Target, a bacterial GIY-YIG domain-containing protein: MWSIYIIRCGDRSLYTGISNNVAKRFAVHQSGSSKAAKYTRTRHPLRLVFTAEIGTKSAASRMEYCVKQLPKRTKENLVAGTISLSDLGLIKT

Starting nanobody: QVQLVESGGGLVQAGGSLRLSCAASGRTSSILRVAWFRRAPGKEREFVAAIIESDGSTYYTDSVKGRFTISRDHAKNTVSLQMNSLRPEDTAVYYCAAHLEGVRDTKNYSSWGQGTRVTVSA

In silico complex, binder last:
């Protein structure tokens, strides 16, 4: 089961990623190791603010690409729960 | 799984205040976001306010900004909605809802309370 997740970074920016184990992947980001994304390693503190289960790795990868293209305003609405992935037409209901 | 129970609803005159509470139990460590929604008679349920567990960020619908305040008591696993300067159009059943990690859901909220009624008289 692959999920999409969003991290709030210390500079208030949002980072989008995918994983089959979000808790473990977030711990890697928190550690600041070379396995963490360059973007998050320099933008502590990090807070997990959104997760959603997607399915296969290929489905999650397509979702990640789409979410990364969203305006920040729209990503903030997703984090706030005022709009869903389904509302954006990114998931079949 | 998480159970949510709302309290604090009632009858109040316009201009008055009420404080709603949402008590969470169960796997409360899985909560990423708590929100209040409301449903007025004959209308669709609408978003009111939300608070993000991890960073304390808050969000409000425009019609309640400056009048309502959402807050969290982490030690008591409660989220409160302080409603000031109430208007008759705030009359609704208010629902608490949670977005949880590790749960498959294409919607943003997977756990809901039963609701608490708020009536604001003219």

The nanobody covers target strand residues including Arg8, Arg12 and Arg47 to Thr51, plus a helix and loop spanning Glu76 to Ile83. Numbering is sequential along each chain, not by an antibody scheme. All structures and binding effects are computed estimates, untested by experiment.

## Variant 1

Problem: The starting nanobody is the initial working design. Its His99, in CDR3, hydrogen-bonds to the target's Thr51 backbone. What does H99K do?

Solution: The modelled interaction gets much weaker, with no reliable pose. Flexible lysine may reproduce the ring's bonding geometry poorly.

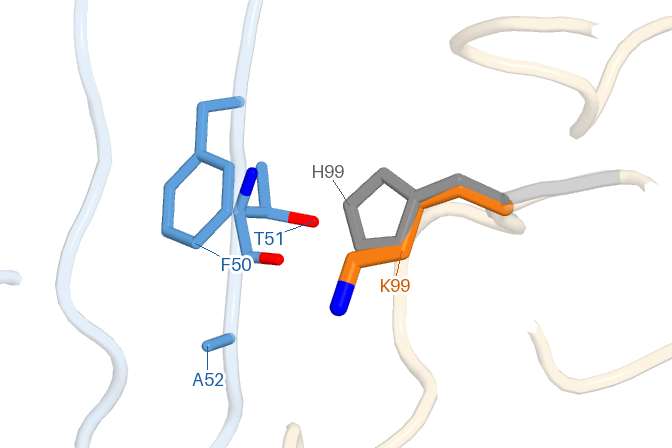
H99K overlaid on the earlier pose, with the old side chain gray, the new orange, and target Phe50, Thr51 and Ala52 blue. These views use one predicted model apiece and draw its polar contacts as dashes; the text goes by what most predictions agree on, which may be fewer bonds.

## Variant 2

Problem: In CDR2, Ile52 rests against target Val49 and Val79, while Tyr59 hydrogen-bonds to target Arg8 and Glu76 and touches Ala80. How does I52T/Y59F fare?

Solution: It is far less likely to bind, by the model, and its placement is uncertain. Reduced hydrophobic contact, the missing tyrosine hydroxyl or both could be responsible.

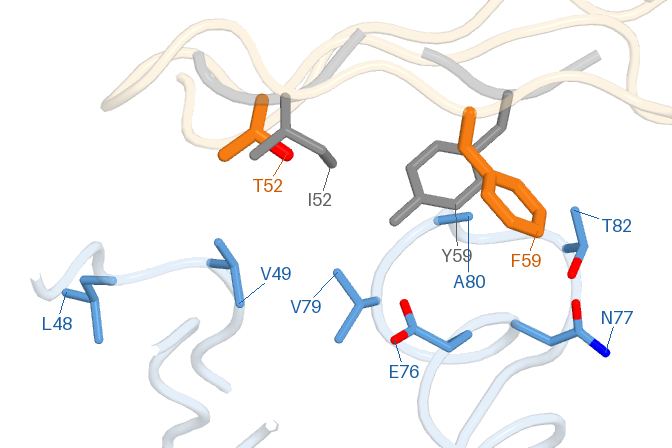
I52T/Y59F beside target Val49, Glu76, Val79 and Ala80.

## Variant 3

Problem: What if Y59Q alone replaces the binder tyrosine bridging target Arg8 and Glu76?

Solution: Predicted binding falls sharply, and no dependable pose emerges. Glutamine can hydrogen-bond but probably lacks the ring's reach and packing surface.

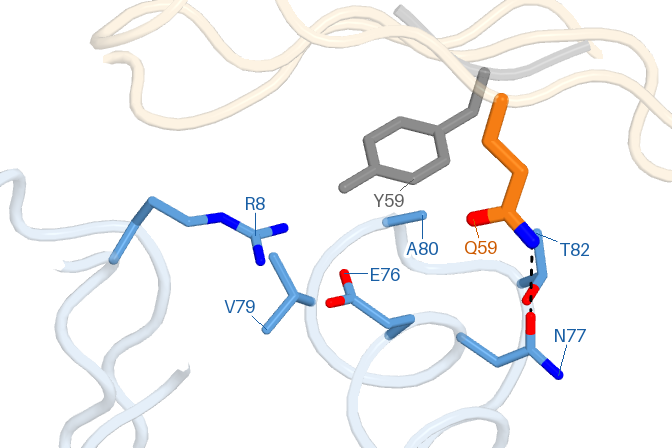
Y59Q near target Arg8, Glu76 and Ala80.

## Variant 4

Problem: CDR1's Leu32 lies against target Thr51, and CDR3's Asp105 grazes target Ala52. What follows from L32K/D105E?

Solution: The pair is predicted to diminish binding greatly, leaving the pose unresolved. Charge at a packing position may be costly, though neither substitution is isolated.

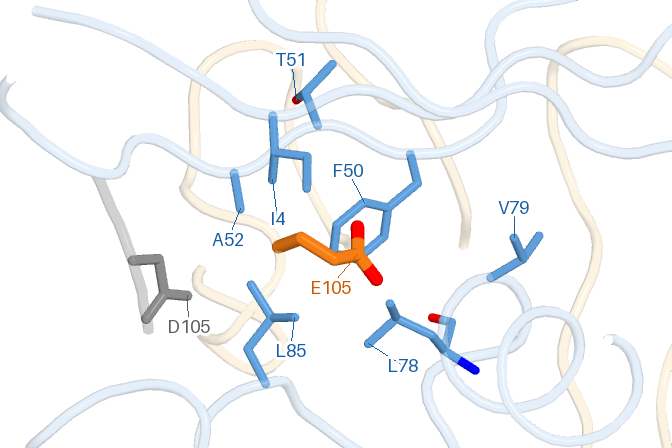
D105E overlaid on the earlier pose, near target Thr51, Ala52 and Leu85.

## Variant 5

Problem: Binder Arg33 hydrogen-bonds to target Val79's backbone and contacts Ala80 and Gly81. Binder Asp55 salt-bridges target Arg8 and touches Arg47. What does R33M/D55Y do?

Solution: The modelled interaction becomes far weaker, without a trustworthy pose. Removing two charged, hydrogen-bonding side chains plausibly loosens both loops' hold.

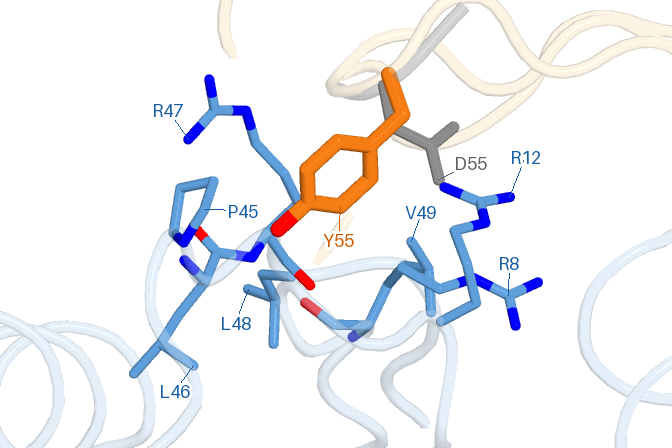
D55Y overlaid on the earlier pose, beside target Arg8, Arg12 and Arg47.

## Variant 6

Problem: Binder His99 bonds to target Thr51's backbone, and binder Thr106 meets target Ile91. How does H99K/T106S fare?

Solution: It is less likely to bind, by the model, and cannot be placed reliably. Trimming threonine's methyl group apparently fails to offset the lysine.

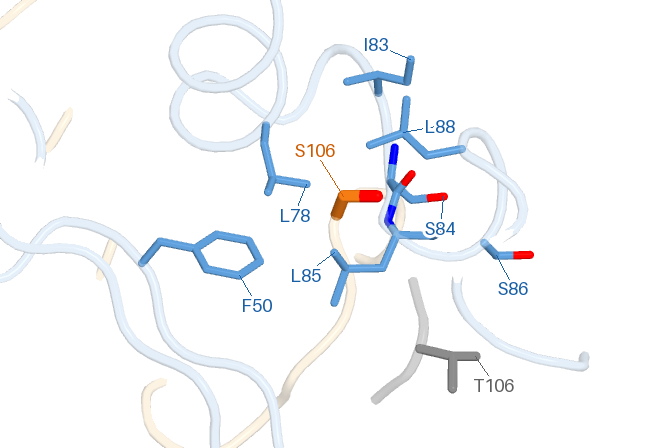
T106S overlaid on the earlier pose, near target Ile83, Ser84 and Leu85.

## Variant 7

Problem: Binder Ser54 hydrogen-bonds to target Arg47 and Leu48, and binder His99 to target Thr51. What about S54D/H99Y?

Solution: The modelled interaction gets weaker. With no clear pose, contacts cannot show whether the added charge or the larger ring is responsible.

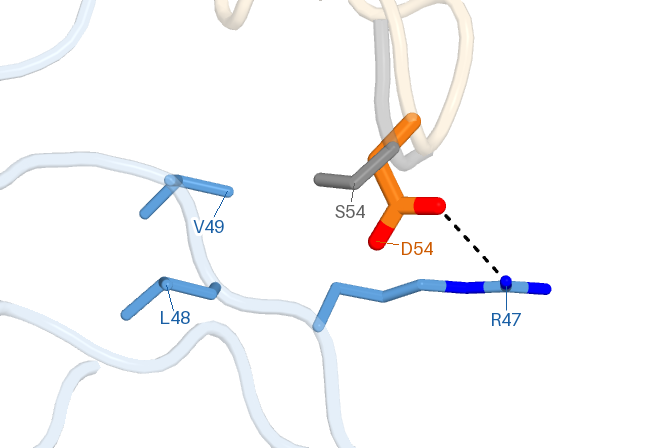
S54D beside target Arg47, Leu48 and Val49.

## Variant 8

Problem: Binder His99 bonds to target Thr51, while binder Glu101 only brushes target Leu48 and Thr51. What does H99R/E101I do?

Solution: It is predicted to boost binding greatly and becomes the working design. Arg99 keeps the backbone bond and adds packing against target Phe50, while Ile101 stays peripheral. Binder Gly102 and Val103 gain backbone hydrogen bonds to target Thr51 and Glu53, respectively, and binder Leu32 reaches target Val49. Together, the substitutions seem to settle CDR3 along the target strand.

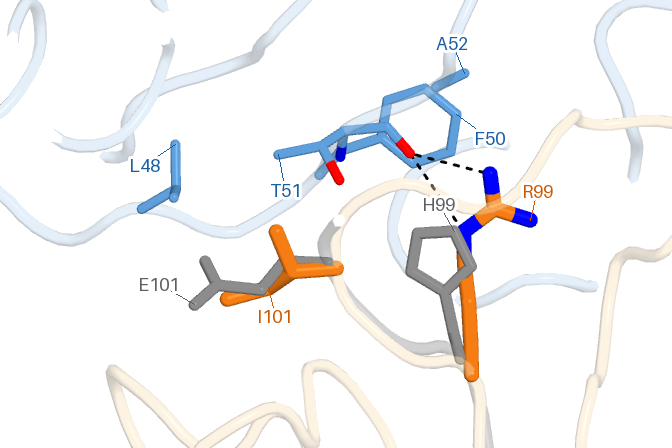
H99R/E101I with target Leu48, Phe50, Thr51 and Ala52.

## Variant 9

Problem: Binder Leu32 now contacts target Val49 and Phe50, and binder Asp55 pairs with target Arg8. How does L32M/D55T compare?

Solution: Predicted binding diminishes. Met32 adds contact with target Thr51, but Thr55 loses the salt bridge, and binder Tyr59 also loses its Arg8 bond. These polar losses probably outweigh the extra packing.

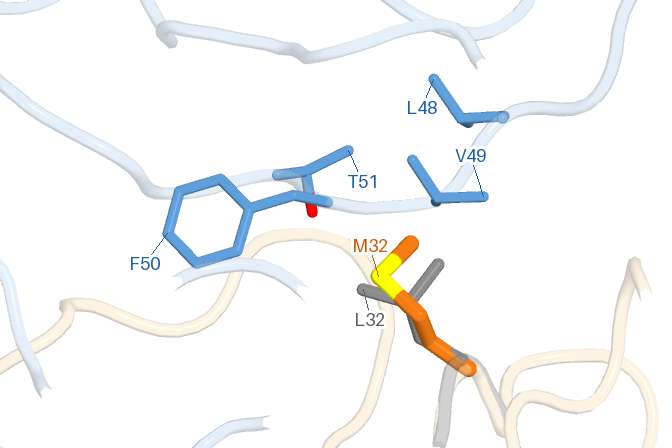
L32M near target Val49, Phe50 and Thr51.

## Variant 10

Problem: Binder Ile101 hardly contacts target Thr51. What happens with I101P?

Solution: The modelled interaction gets much weaker. Pro101 is equally peripheral, but binder Leu32 loses target Val49 and Phe50, and binder Arg33 loses target Gly81. Proline's constrained backbone may reshape CDR3 and disturb CDR1.

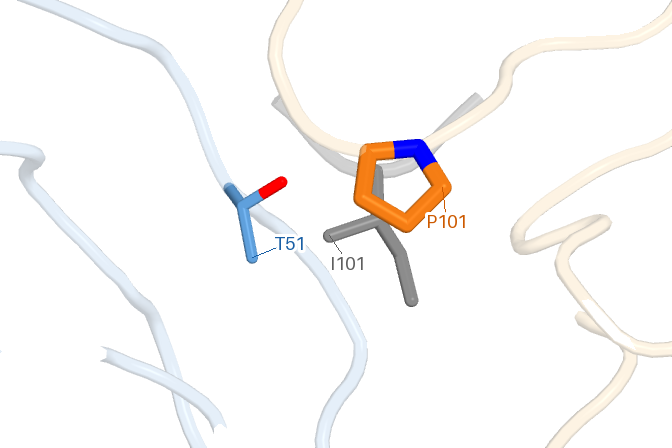
I101P beside target Thr51.

## Variant 11

Problem: Binder Tyr59 bonds to target Arg8 and Glu76, while binder Tyr109 skims target Ala80 and Gly81. What does Y59V/Y109K do?

Solution: The variant is far less likely to bind, by the model, and has no settled pose. Valine cannot supply tyrosine's side-chain bonds, a likely cost, though Lys109 may contribute.

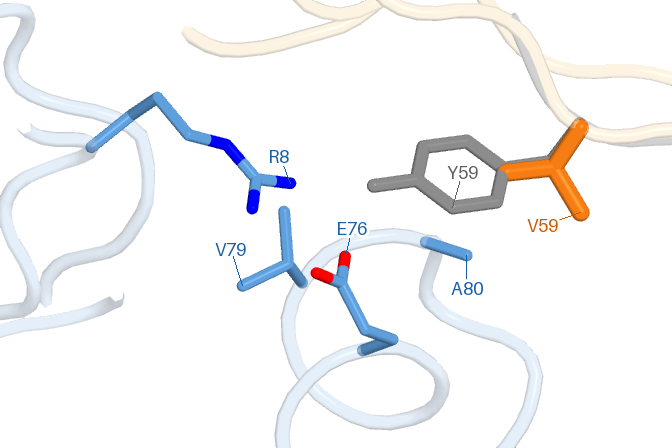
Y59V overlaid on the earlier pose, near target Arg8, Glu76 and Ala80.

## Variant 12

Problem: The binder's Glu53 makes no lasting target contact, and its Val103 pairs backbone to backbone with the target's Glu53. How does E53M/V103S fare?

Solution: The modelled interaction gets stronger, making this the working design. Met53 still has no steady partner, and Ser103 keeps the backbone bond. Binder Ser54 and Asp55 gain packing against target Arg47 and Val49, respectively, while binder Arg99 loses target Phe50. These shifts do not clearly explain the gain.

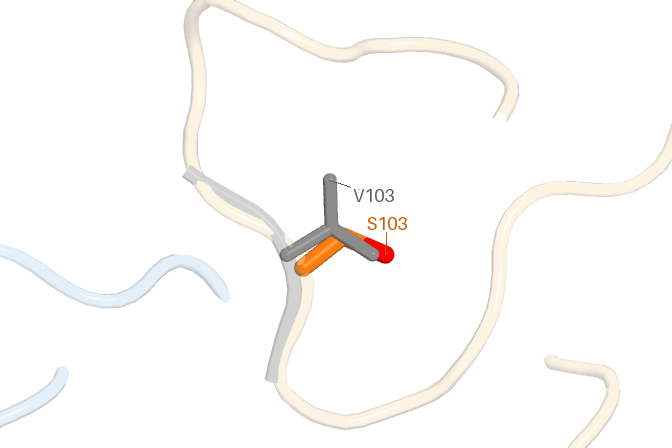
V103S, with no target residue close enough to draw.

## Variant 13

Problem: Binder Tyr59 bonds to target Arg8 and Glu76, and binder Ser103 to target Glu53's backbone. What follows from Y59F/S103R?

Solution: Predicted binding drops steeply. Phe59 sits against target Val79 and Ala80 but makes neither hydrogen bond, while Arg103 retains the backbone pairing. The missing hydroxyl is the likelier cause, though it is not isolated.

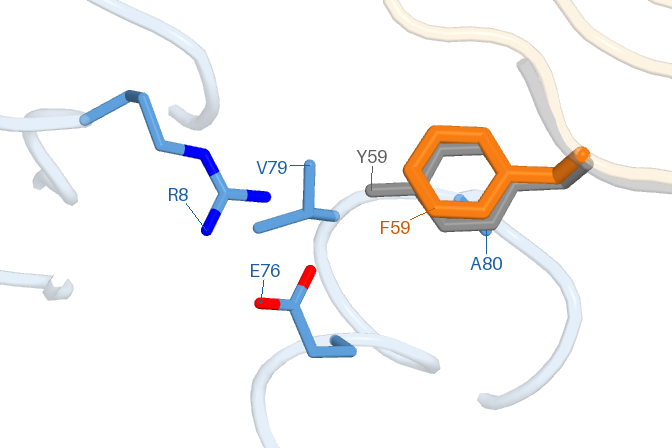
Y59F among target Arg8, Glu76, Val79 and Ala80.

## Variant 14

Problem: Binder Asp105 now contacts target Ser84, Leu85 and Ile91 and hydrogen-bonds to the backbones of Leu85 and Ser86. What does D105Y do?

Solution: The variant is more likely to bind, by the model, and becomes the working design. Tyr105 trades those bonds for backbone pairing with target Glu53 and nestles against Ile54, Leu85 and Ile91. Binder Arg99 regains target Phe50. An aromatic ring probably suits this hydrophobic patch better than a carboxylate.

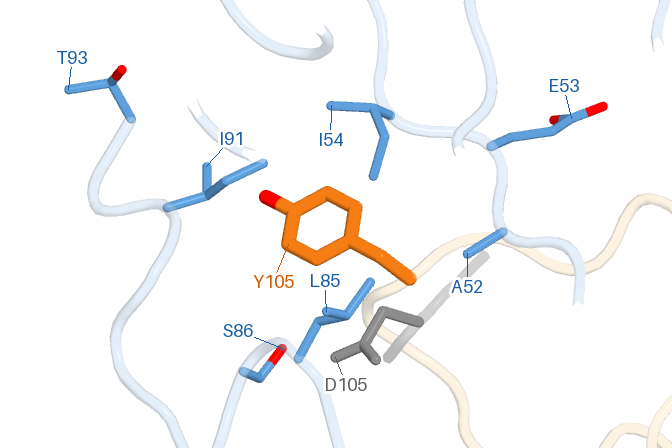
D105Y with target Glu53, Ile54, Leu85 and Ile91.

## Variant 15

Problem: Binder Ser57 hydrogen-bonds to target Arg12, and binder Tyr105 covers the hydrophobic patch. How does S57Y/Y105R compare?

Solution: The modelled interaction is much weaker. Tyr57 leans on target Arg8 instead, binder Asp55 loses a salt bridge to Arg12, and Arg105 loses target Leu85. Disruption at either site could explain it.

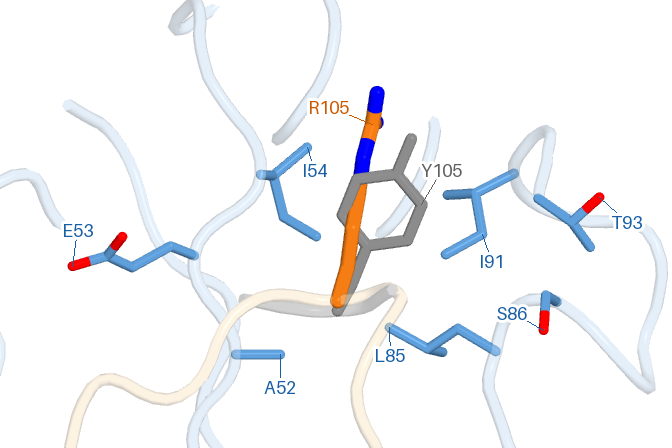
Y105R near target Ile54, Leu85 and Ile91.

## Variant 16

Problem: Binder Arg99 engages target Phe50 and Thr51, and binder Tyr105 lies against target Ile54, Leu85 and Ile91. What about R99W/Y105V?

Solution: The pair is predicted to diminish binding greatly. Val105 still reaches the patch, and Trp99 keeps the Thr51 bond but exchanges Phe50 for target Ala52. Binder Gly102 and Arg33 lose hydrogen bonds to target Thr51 and Ala80, respectively, suggesting that the new shapes unsettle neighboring contacts.

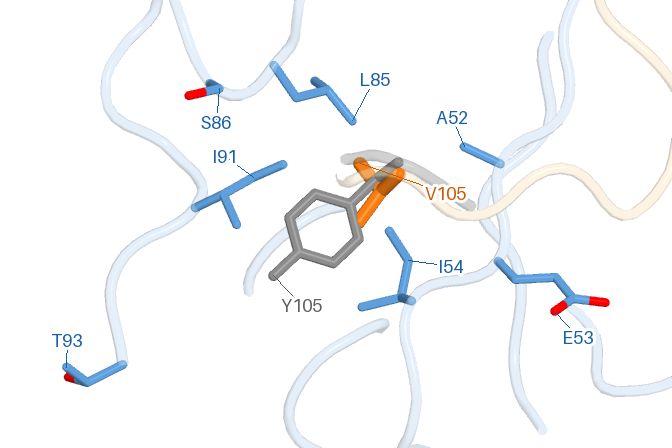
Y105V beside target Ala52, Ile54, Leu85 and Ile91.

## Variant 17

Problem: Binder Asp55 salt-bridges target Arg8 and Arg12 and touches Arg47 and Val49. What does D55L do?

Solution: Binding becomes far less likely, by the model. Leu55 contacts Arg8 and Arg47 but forms no salt bridge, and binder Ser57 and Arg33 lose bonds to target Arg12 and Ala80, respectively. Since leucine is similarly shaped, the negative charge appears to matter.

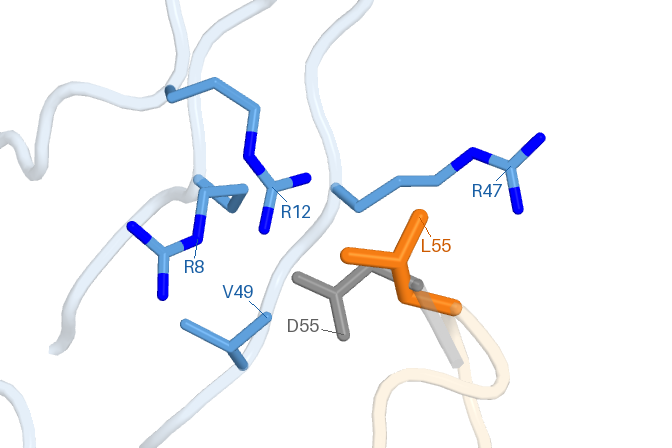
D55L among target Arg8, Arg12, Arg47 and Val49.

## Variant 18

Problem: Binder Leu32 rests on target Phe50 and Thr51. How does L32Y fare?

Solution: The modelled interaction weakens greatly. Tyr32 hydrogen-bonds to Thr51's backbone, and binder Asn108 and Tyr109 gain contacts. However, binder Gly102 and Arg33 lose their bonds to target Thr51 and Ala80, and binder Arg99 leaves Phe50. The larger ring may compete with CDR3 for the strand.

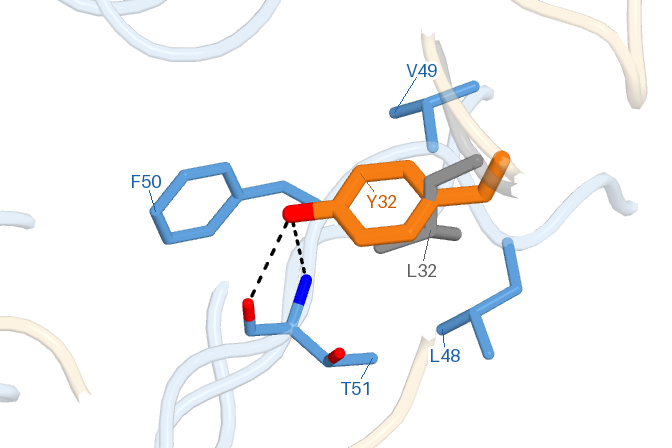
L32Y beside target Val49, Phe50 and Thr51.

## Variant 19

Problem: Binder Asp55 pairs with target Arg8 and Arg12, while binder Arg104 grazes target Met1, Glu53 and Ile54. What follows from D55L/R104N?

Solution: Predicted binding diminishes. Both salt bridges disappear, as does binder Ser57's bond to Arg12, and Asn104 remains peripheral. New packing, including binder Tyr105 against target Met63, apparently cannot compensate.

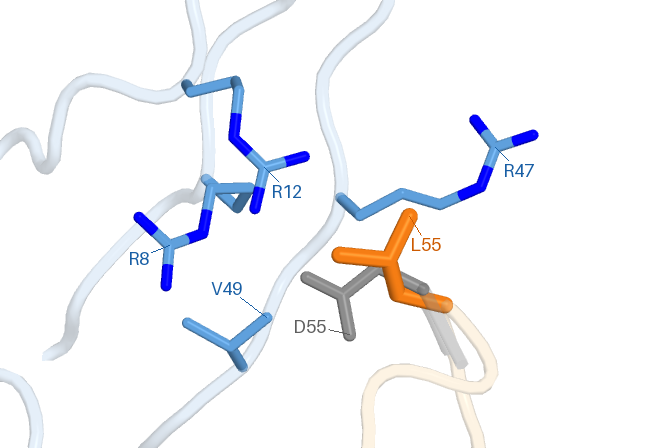
D55L near target Arg8, Arg12 and Arg47.

## What this target wants

The best design is variant 14, which carries E53M/H99R/E101I/V103S/D105Y and is far more likely to bind than the start, by the model.

Its sequence: QVQLVESGGGLVQAGGSLRLSCAASGRTSSILRVAWFRRAPGKEREFVAAIIMSDGSTYYTDSVKGRFTISRDHAKNTVSLQMNSLRPEDTAVYYCAARLIGSRYTKNYSSWGQGTRVTVSA

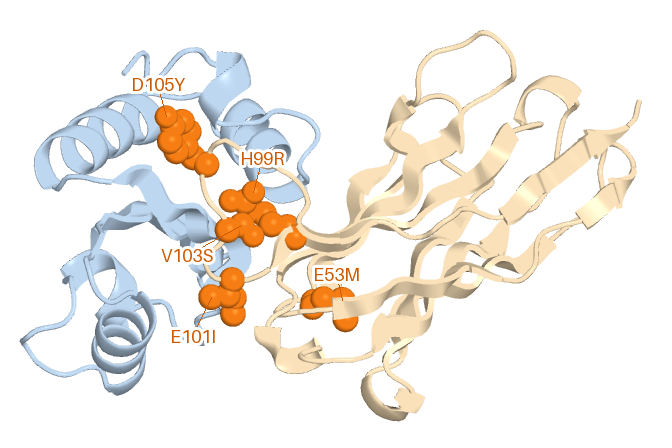
The final complex, with the target pale blue, the binder pale orange and side chains that differ from the start as orange spheres.

In CDR2, the predictions favor an acidic Asp55 facing target Arg8 and Arg12, a small polar Ser57 beside it, and Tyr59 with its hydroxyl bridging target Arg8 and Glu76. Hydrophobic binder Ile52 covers target Val49 and Val79. In CDR1, Leu32 supplies compact packing and Arg33 bonds to the target helix backbone.

In CDR3, they favor backbone hydrogen bonds along target Thr51 and Glu53, Arg99 (introduced together with Ile101) against target Phe50, and aromatic Tyr105 on target Ile54, Leu85 and Ile91.

The predictions argue against removing the binder's charge at 55, replacing Tyr59, or placing lysine at 99, proline at 101 or tyrosine at 32. Added contacts seem to help little when they cost the binder its salt bridges or its hold on the strand.